# Covering an Aromatic Loop on MazF: A Minibinder Case Study

The binder covered a mixed patch of its target. At the center was an exposed loop bearing two neighboring aromatic rings among small polar residues. Beside it lay a greasy groove formed by strands and a helix, and at one edge sat positively charged side chains. The target was the mRNA interferase MazF from *Candidatus Hakubella thermalkaliphila*, a member of a toxin family that cuts RNA. The binder was a helical minibinder of 94 residues. All structures and outcomes here were computed, not measured, and would need experiments to confirm them.

Target sequence: MREPRRGDVYRINFDPSIGHEQEGLRYGIVIQSNFYSALSTTLVIPTPQGARPVHFHVPVWVKGEKTYALVEQLTTVDKTRRLRPERYISTLSAEDMESVSQAVKQLLGLDPNLL

Starting design: MRDFSGFSREEADDAMREAMLRFVRLARDNPEFREFLRENGESAEDFMANTRLAYLLARERLSDLEEFRRFAEEYVDASERTAREFEEFARRRR

In silico complex, binder last:
Amino acid sequence: MREPRRGDVYRINFDPSIGHEQEGLRYGIVIQSNFYSALSTTLVIPTPQGARPVHFHVPVWVKGEKTYALVEQLTTVDKTRRLRPERYISTLSAEDMESVSQAVKQLLGLDPNLL
Amino acid sequence: MRDFSGFSREEADDAMREAMLRFVRLARDNPEFREFLRENGESAEDFMANTRLAYLLARERLSDLEEFRRFAEEYVDASERTAREFEEFARRRR
């Protein structure tokens, strides 16, 4: 049994209220600190396959294929409903996770509404 | 551990904000806490970002009071657990 950890990638069907028009969204990258892993919800960043619609797209490798973390679309998902062990895909490399983390920090520094 | 079932939204928000600010300040200002985070595989900057994001998104996205209270309870409980782990870490190093 696998508990979600920071860097893990899951296949997620996102709630229509947060991205139903983005039908290419197949994966979510867990960015939640492991110190907060017990929360019933988890912070994730969606990845669509092959799309580049916005400024905060970070290239990452999932299962040997290049995709993009859509950092500006970061959101929370229900851990037990959306991150079940059978939905686990892979874990990002440390290098890719660092790139994603840097983009998240840039977003927080550029958007005062997130403060 | 506190029970948030009687809290207003403002009271739950205040409790989370206090926990969030405490850890942002520790990660920014306390070298021993920064070492504690490194021992656990997280940088201070990543921890600060995650701590802030979890709070900010809950405040912006959880409009239902019951969901907000439950999240606040979990968030504060996780914060208190982390504080206890840090206290143990600091004690071991003395």

The target loop ran from I31 to S40, with F35 and Y36 as its aromatic pair. In the starting design, the binder's F36, L37 and N40 on helix 2 packed against F35, as did F47 on helix 3. E42, in the loop before helix 3, hydrogen-bonded to S33 and to the backbone of N34. D46 formed salt bridges with the target's R6 and K105, although it also sat near the like-charged E98. L53 filled the groove between L43, L74 and L108. On helix 4, E74 hydrogen-bonded to S40, through both its side chain and its backbone.

## T82L

The first substitution replaced a small polar threonine on helix 4 with a larger, nonpolar leucine. T82 had packed against the target's F35.

Predicted binding was essentially unchanged, and the starting design remained the current lead. L82 still packed against F35, while the binder's Y75 lost its contact with Y36. The added greasy surface brought no new target contact, which may be why it brought no predicted gain.

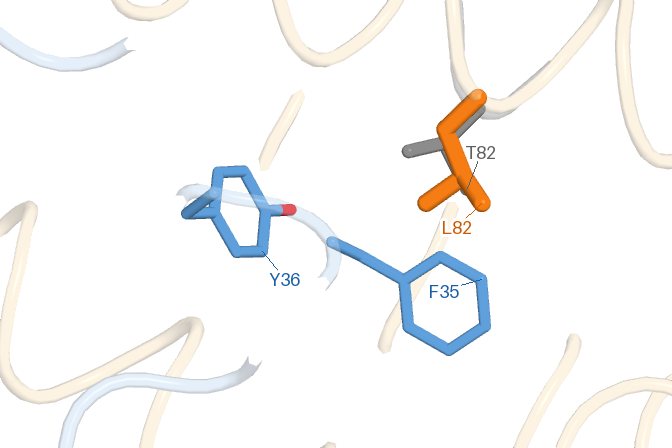
T82L with the target's F35 and Y36; the old side chain is gray, the new one orange and the target's residues blue. Dashes in these pictures mark polar contacts in a single prediction; the description keeps to bonds found in a majority of the models.

## L56I

This design exchanged one nonpolar side chain for another of similar size. L56, on helix 3, had made no steady contact with the target.

It ranked level with the current lead, which was kept. I56 packed against the target's L115, and the binder's E74 gained packing against L39. These extra contacts did not translate into a predicted benefit, and the contacts alone do not say why.

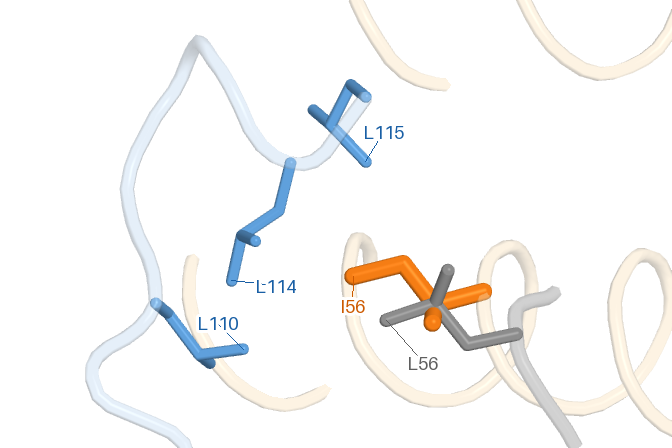
L56I with the target's L110, L114 and L115.

## L53F

At L53 on helix 3, phenylalanine replaced the leucine that had packed against L43, L74 and L108 in the target's groove.

The design was inferior by the score, and L53 was retained. F53 kept L74 and L108 and reached V104 and L107, but lost L43. Elsewhere, the binder's N50 gained a hydrogen bond to the backbone of I31. The larger aromatic ring probably suited this groove less well than leucine, despite touching more residues.

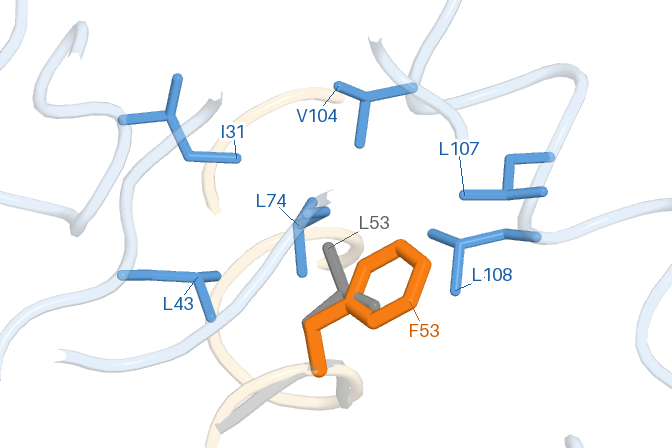
L53F with the target's I31, L43, L74, V104, L107 and L108.

## E74P

Here proline replaced E74 on helix 4, the residue that had hydrogen-bonded to both the side chain and the backbone of S40.

The substitution was predicted to destabilize the complex, so the current lead stood. P74 packed against L39 but made neither hydrogen bond to S40. N50 again gained one to the backbone of I31. Losing a charged, hydrogen-bonding side chain beside a polar serine is a likely reason for the lower rank.

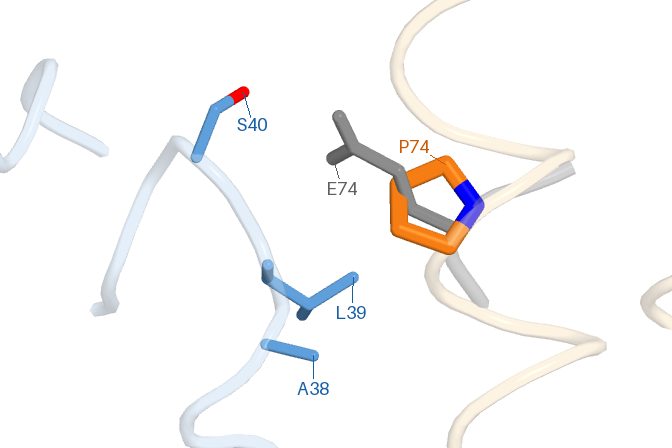
E74P with the target's A38, L39 and S40.

## E42N

This design shortened the side chain at E42 and removed its negative charge. E42 had hydrogen-bonded to S33 and to the backbone of N34, and had packed against S33 and F35.

Predicted binding was greatly reduced, and E42 stayed in the lead. The model could not place N42 against the target with confidence, so its new contacts remained uncertain. Asparagine can still form hydrogen bonds, but its shorter side chain may not have replaced what glutamate offered here.

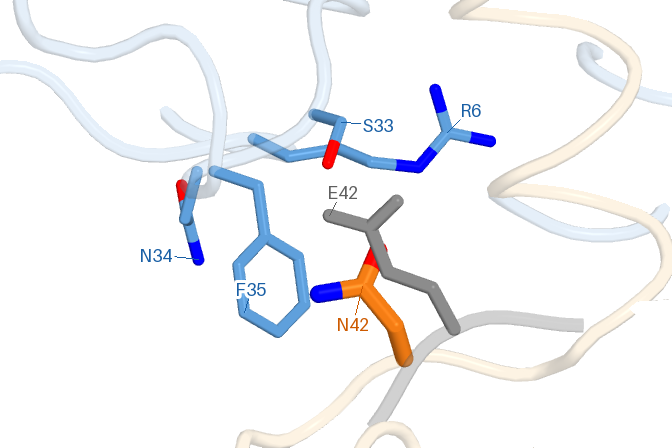
E42N with the target's R6, S33, N34 and F35.

## E42A

The same glutamate was next replaced by alanine, which has no polar group on its side chain. At stake were the same contacts with S33, N34 and F35.

This design, too, ranked far lower than the current lead and was not carried forward. A42 had no reliably modelled position at the interface. Alanine's side chain cannot make the hydrogen bonds that E42 had supplied, which plausibly explains much of the predicted loss.

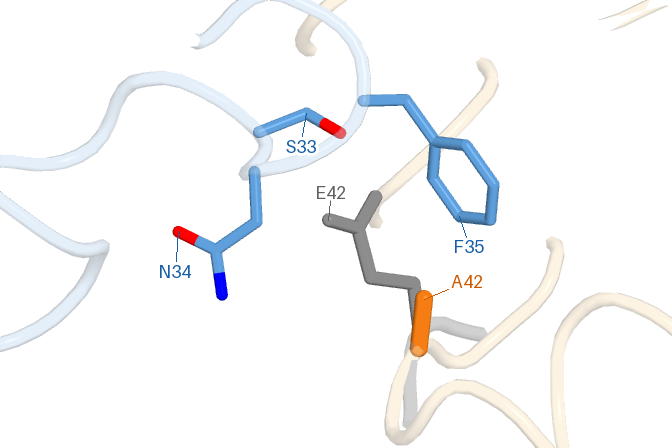
E42A with the target's S33, N34 and F35.

## F47M

F47, on helix 3, had packed against both aromatic residues of the target loop, F35 and Y36. Methionine kept the position nonpolar but removed its ring.

By the score the result was inferior, and F47 was kept. M47 touched the same two residues, so a simple list of contacts does not account for the drop. The likely difference was aromatic character, since a phenylalanine ring can stack with other rings in ways that methionine cannot.

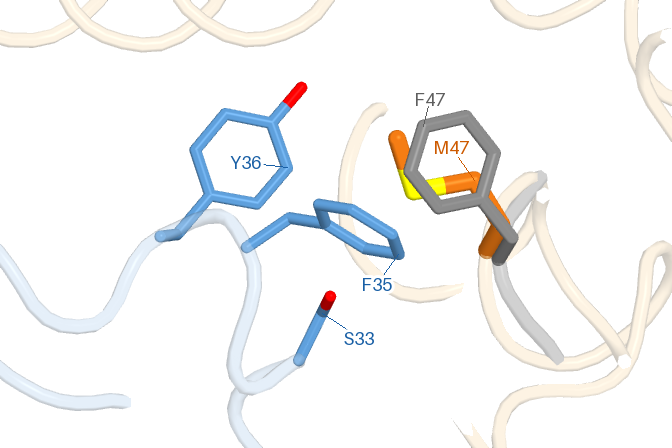
F47M with the target's S33, F35 and Y36.

## N50S

Serine, smaller but still polar, replaced N50 on helix 3. The asparagine had packed against Q32 and S33 and hydrogen-bonded to the backbone of S33.

The design was superior by the score and became the current lead. S50 kept the hydrogen bond to the S33 backbone and its packing against S33, and added a hydrogen bond to Q32. A compact polar side chain seemed to suit this stretch of the loop better than the bulkier asparagine.

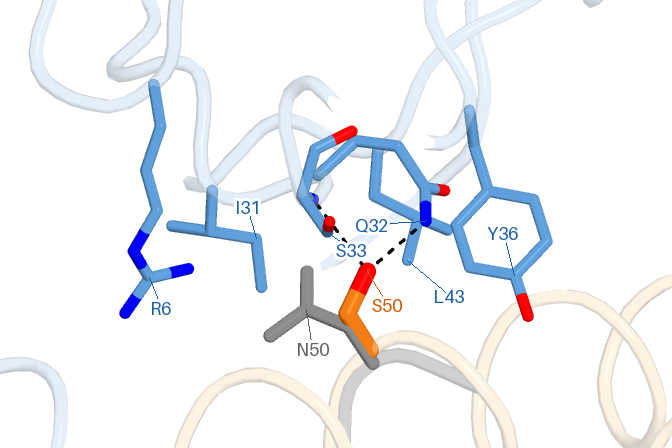
N50S with the target's R6, I31, Q32, S33, Y36 and L43.

## E42N, Alongside S50

Asparagine was now tried at E42 in the lead carrying S50. As before, the glutamate hydrogen-bonded to S33 and to the backbone of N34, and packed against S33 and F35.

The complex was again predicted to be strongly destabilized, and the lead kept E42. This time N42 could be placed: it hydrogen-bonded to S33 and packed against F35, but the hydrogen bond to the N34 backbone was gone. Keeping only part of the glutamate's network was apparently not enough.

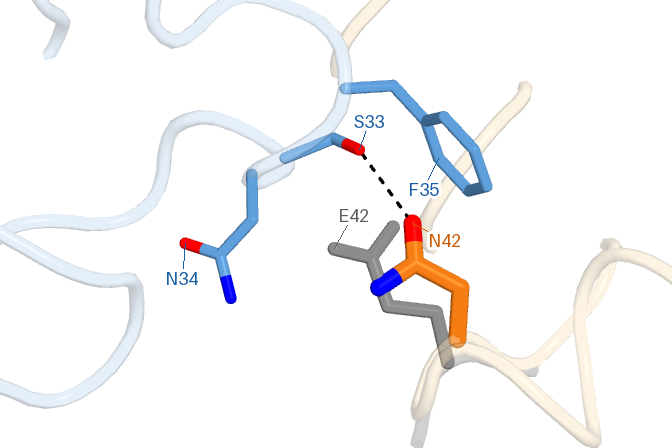
E42N in the design carrying S50, with the target's S33, N34 and F35.

## E45R

This substitution reversed the charge at E45, near the start of helix 3. The glutamate had packed against the target's K105.

The design fell far below the current lead, which was left as it was. No dependable placement emerged for R45. An arginine facing a lysine sets positive charge against positive charge, and that repulsion probably contributed to the large predicted loss.

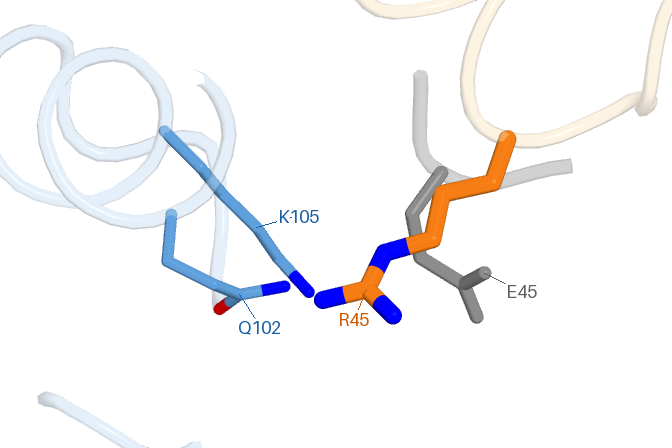
E45R with the target's Q102 and K105.

## L57Y

L57, on helix 3, had packed against T76 on a target strand. Tyrosine brought a larger side chain with both a ring and a hydroxyl group.

Predicted binding was reduced, so leucine remained. Yet Y57 packed against L43, T75 and T76, and hydrogen-bonded to T75 and to the backbone of T76. The binder's E45 also gained a salt bridge with K105. Against this, F47 lost its packing on Y36 and R61 its hydrogen bond to T75. The bulkier residue may have gained its own contacts at its neighbors' expense.

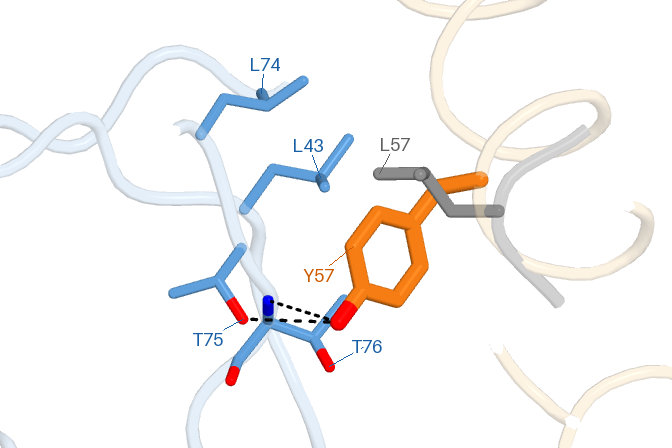
L57Y with the target's L43, L74, T75 and T76.

## L57I

Isoleucine offered a gentler change at the same position, preserving both the size and the nonpolar character of L57, which packed against T76.

The outcome was about even, and the current lead was unchanged. I57 packed against L74 instead of T76. One modest nonpolar contact had replaced another, which fits the absence of a clear predicted effect.

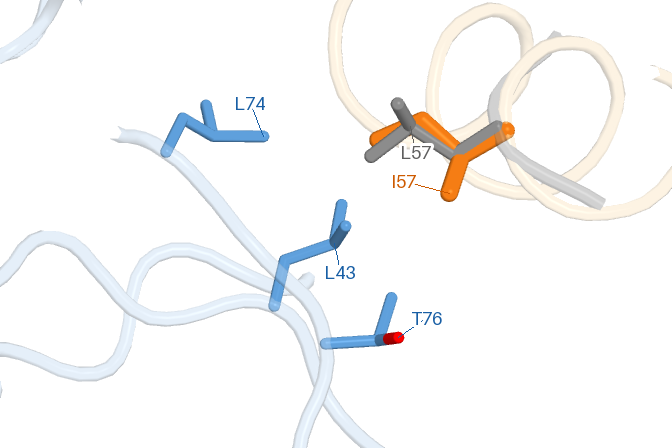
L57I with the target's L43, L74 and T76.

## R70H

On helix 4, histidine replaced R70, an arginine with no steady contact with the target.

This design neither gained nor lost meaningful ground, and R70 stayed. H70 came only marginally close to S40, while the binder's L57 picked up packing against L74. With so little contact at position 70 before or after, a small effect was unsurprising.

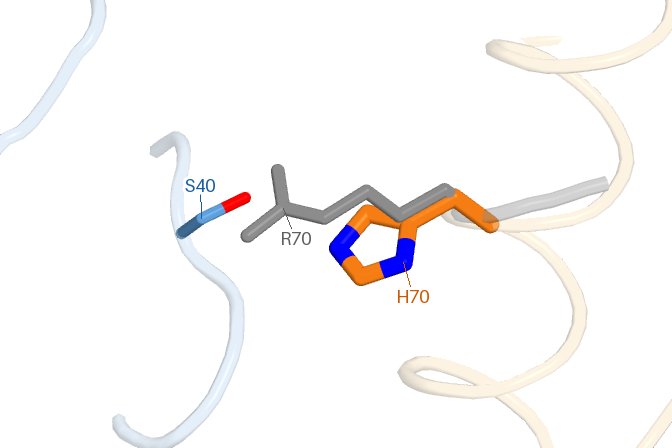
R70H with the target's S40.

## A54L

A54 sat on helix 3, facing the target loop, and had made only slight contact with Q32 and L43. Leucine extended the nonpolar side chain at this point.

The substitution was predicted to stabilize the complex, and the design became the current lead, now carrying both S50 and L54. L54 packed against Q32, Y36 and L39. S50 gained packing against Y36 and a hydrogen bond to the backbone of I31, while L57 lost its contact with T76. The larger nonpolar side chain probably filled space that alanine had left underused.

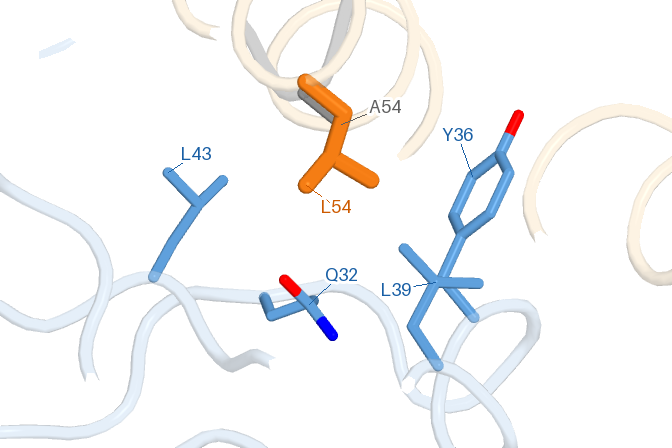
A54L with the target's Q32, Y36, L39 and L43.

## E74I

Position 74 was revisited with isoleucine, a nonpolar residue. In the current lead, E74 packed against L39 and hydrogen-bonded to both the side chain and the backbone of S40.

The design ranked far lower, and E74 was retained. I74 kept the packing against L39 and added A38, but both hydrogen bonds to S40 disappeared. More greasy contact evidently did not make up for the lost polar ones in the prediction.

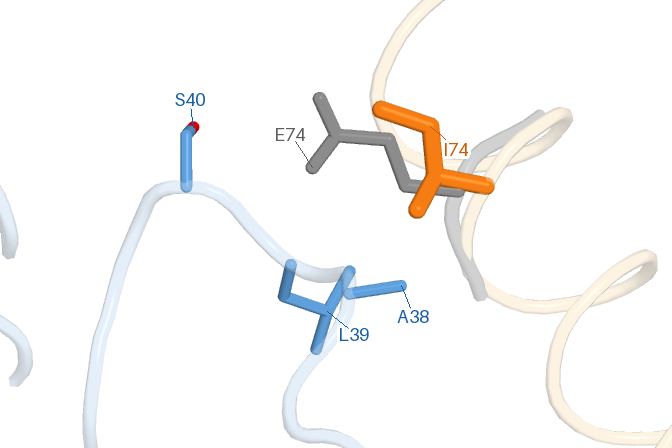
E74I with the target's A38, L39 and S40.

## Y55M

Methionine replaced Y55 on helix 3, a tyrosine with no steady contact with the target.

Predicted binding was much the same, and the current lead stood. M55 made only a faint contact with L115, while L57 gained packing against T75. Position 55 appeared to lie outside the part of the interface that mattered most.

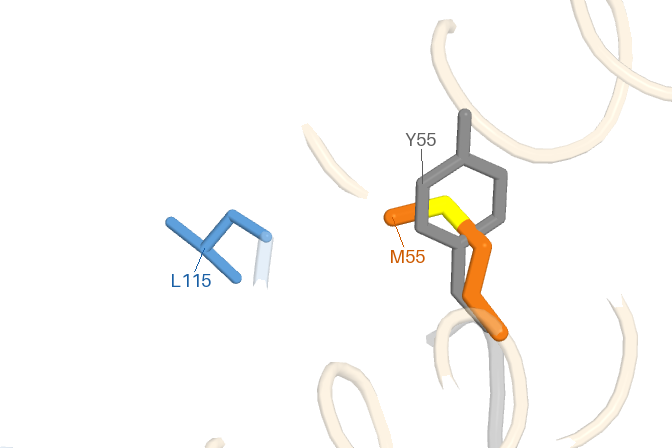
Y55M with the target's L115.

## The Final Design

The best design overall carried N50S and A54L, and it ranked far better than the starting design. Its interface was modelled with confidence.

Final design: MRDFSGFSREEADDAMREAMLRFVRLARDNPEFREFLRENGESAEDFMASTRLLYLLARERLSDLEEFRRFAEEYVDASERTAREFEEFARRRR

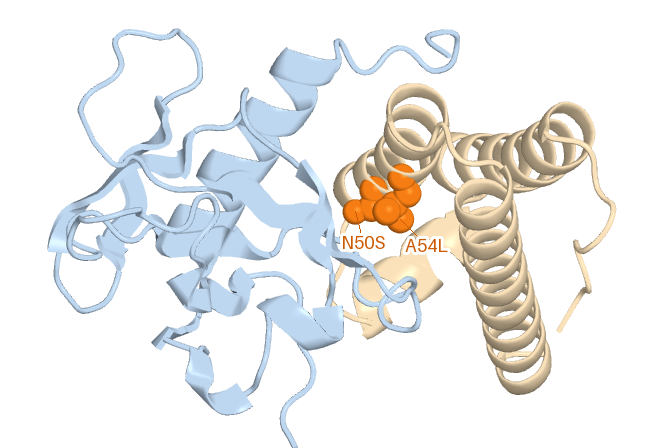
The whole final complex, with the target in pale blue, the binder in pale orange, and the side chains that differ from the start, S50 and L54, as orange spheres.

## What This Target Wants from a Binder

The predictions favored a binder whose third helix lay against the aromatic loop, with each position matched to its immediate surroundings. Around F35 and Y36, they favored an aromatic residue at 47, where methionine made the same contacts yet ranked lower. Leucine at 54 was favored over alanine, which left Y36 and L39 untouched.

The polar parts of the loop called for precise partners. Glutamate at 42 was the clearest case: asparagine, tried in two backgrounds, and alanine both brought large predicted losses. Glutamate at 74 also appeared important beside S40, since neither proline nor isoleucine replaced its hydrogen bonds. Proline is also generally a poor fit within a helix, so that design alone could not isolate the cause. At 50, compact serine was favored over asparagine.

In the groove, leucine at 53 was favored over phenylalanine. Position 57 tolerated isoleucine but not tyrosine, a warning that additional contacts do not guarantee stronger predicted binding. Near K105, the binder was better served by negative charge at 45 than by arginine. The untested D46, which kept its salt bridge with R6 in the final design, fits the same pattern.

Positions 55, 56, 70 and 82 tolerated the single changes tried there, with little predicted effect. For this surface, the predictions therefore favored keeping the polar anchors and aromatic packing, filling underused space with modest nonpolar side chains, and avoiding positive charge near K105 or excess bulk in the groove.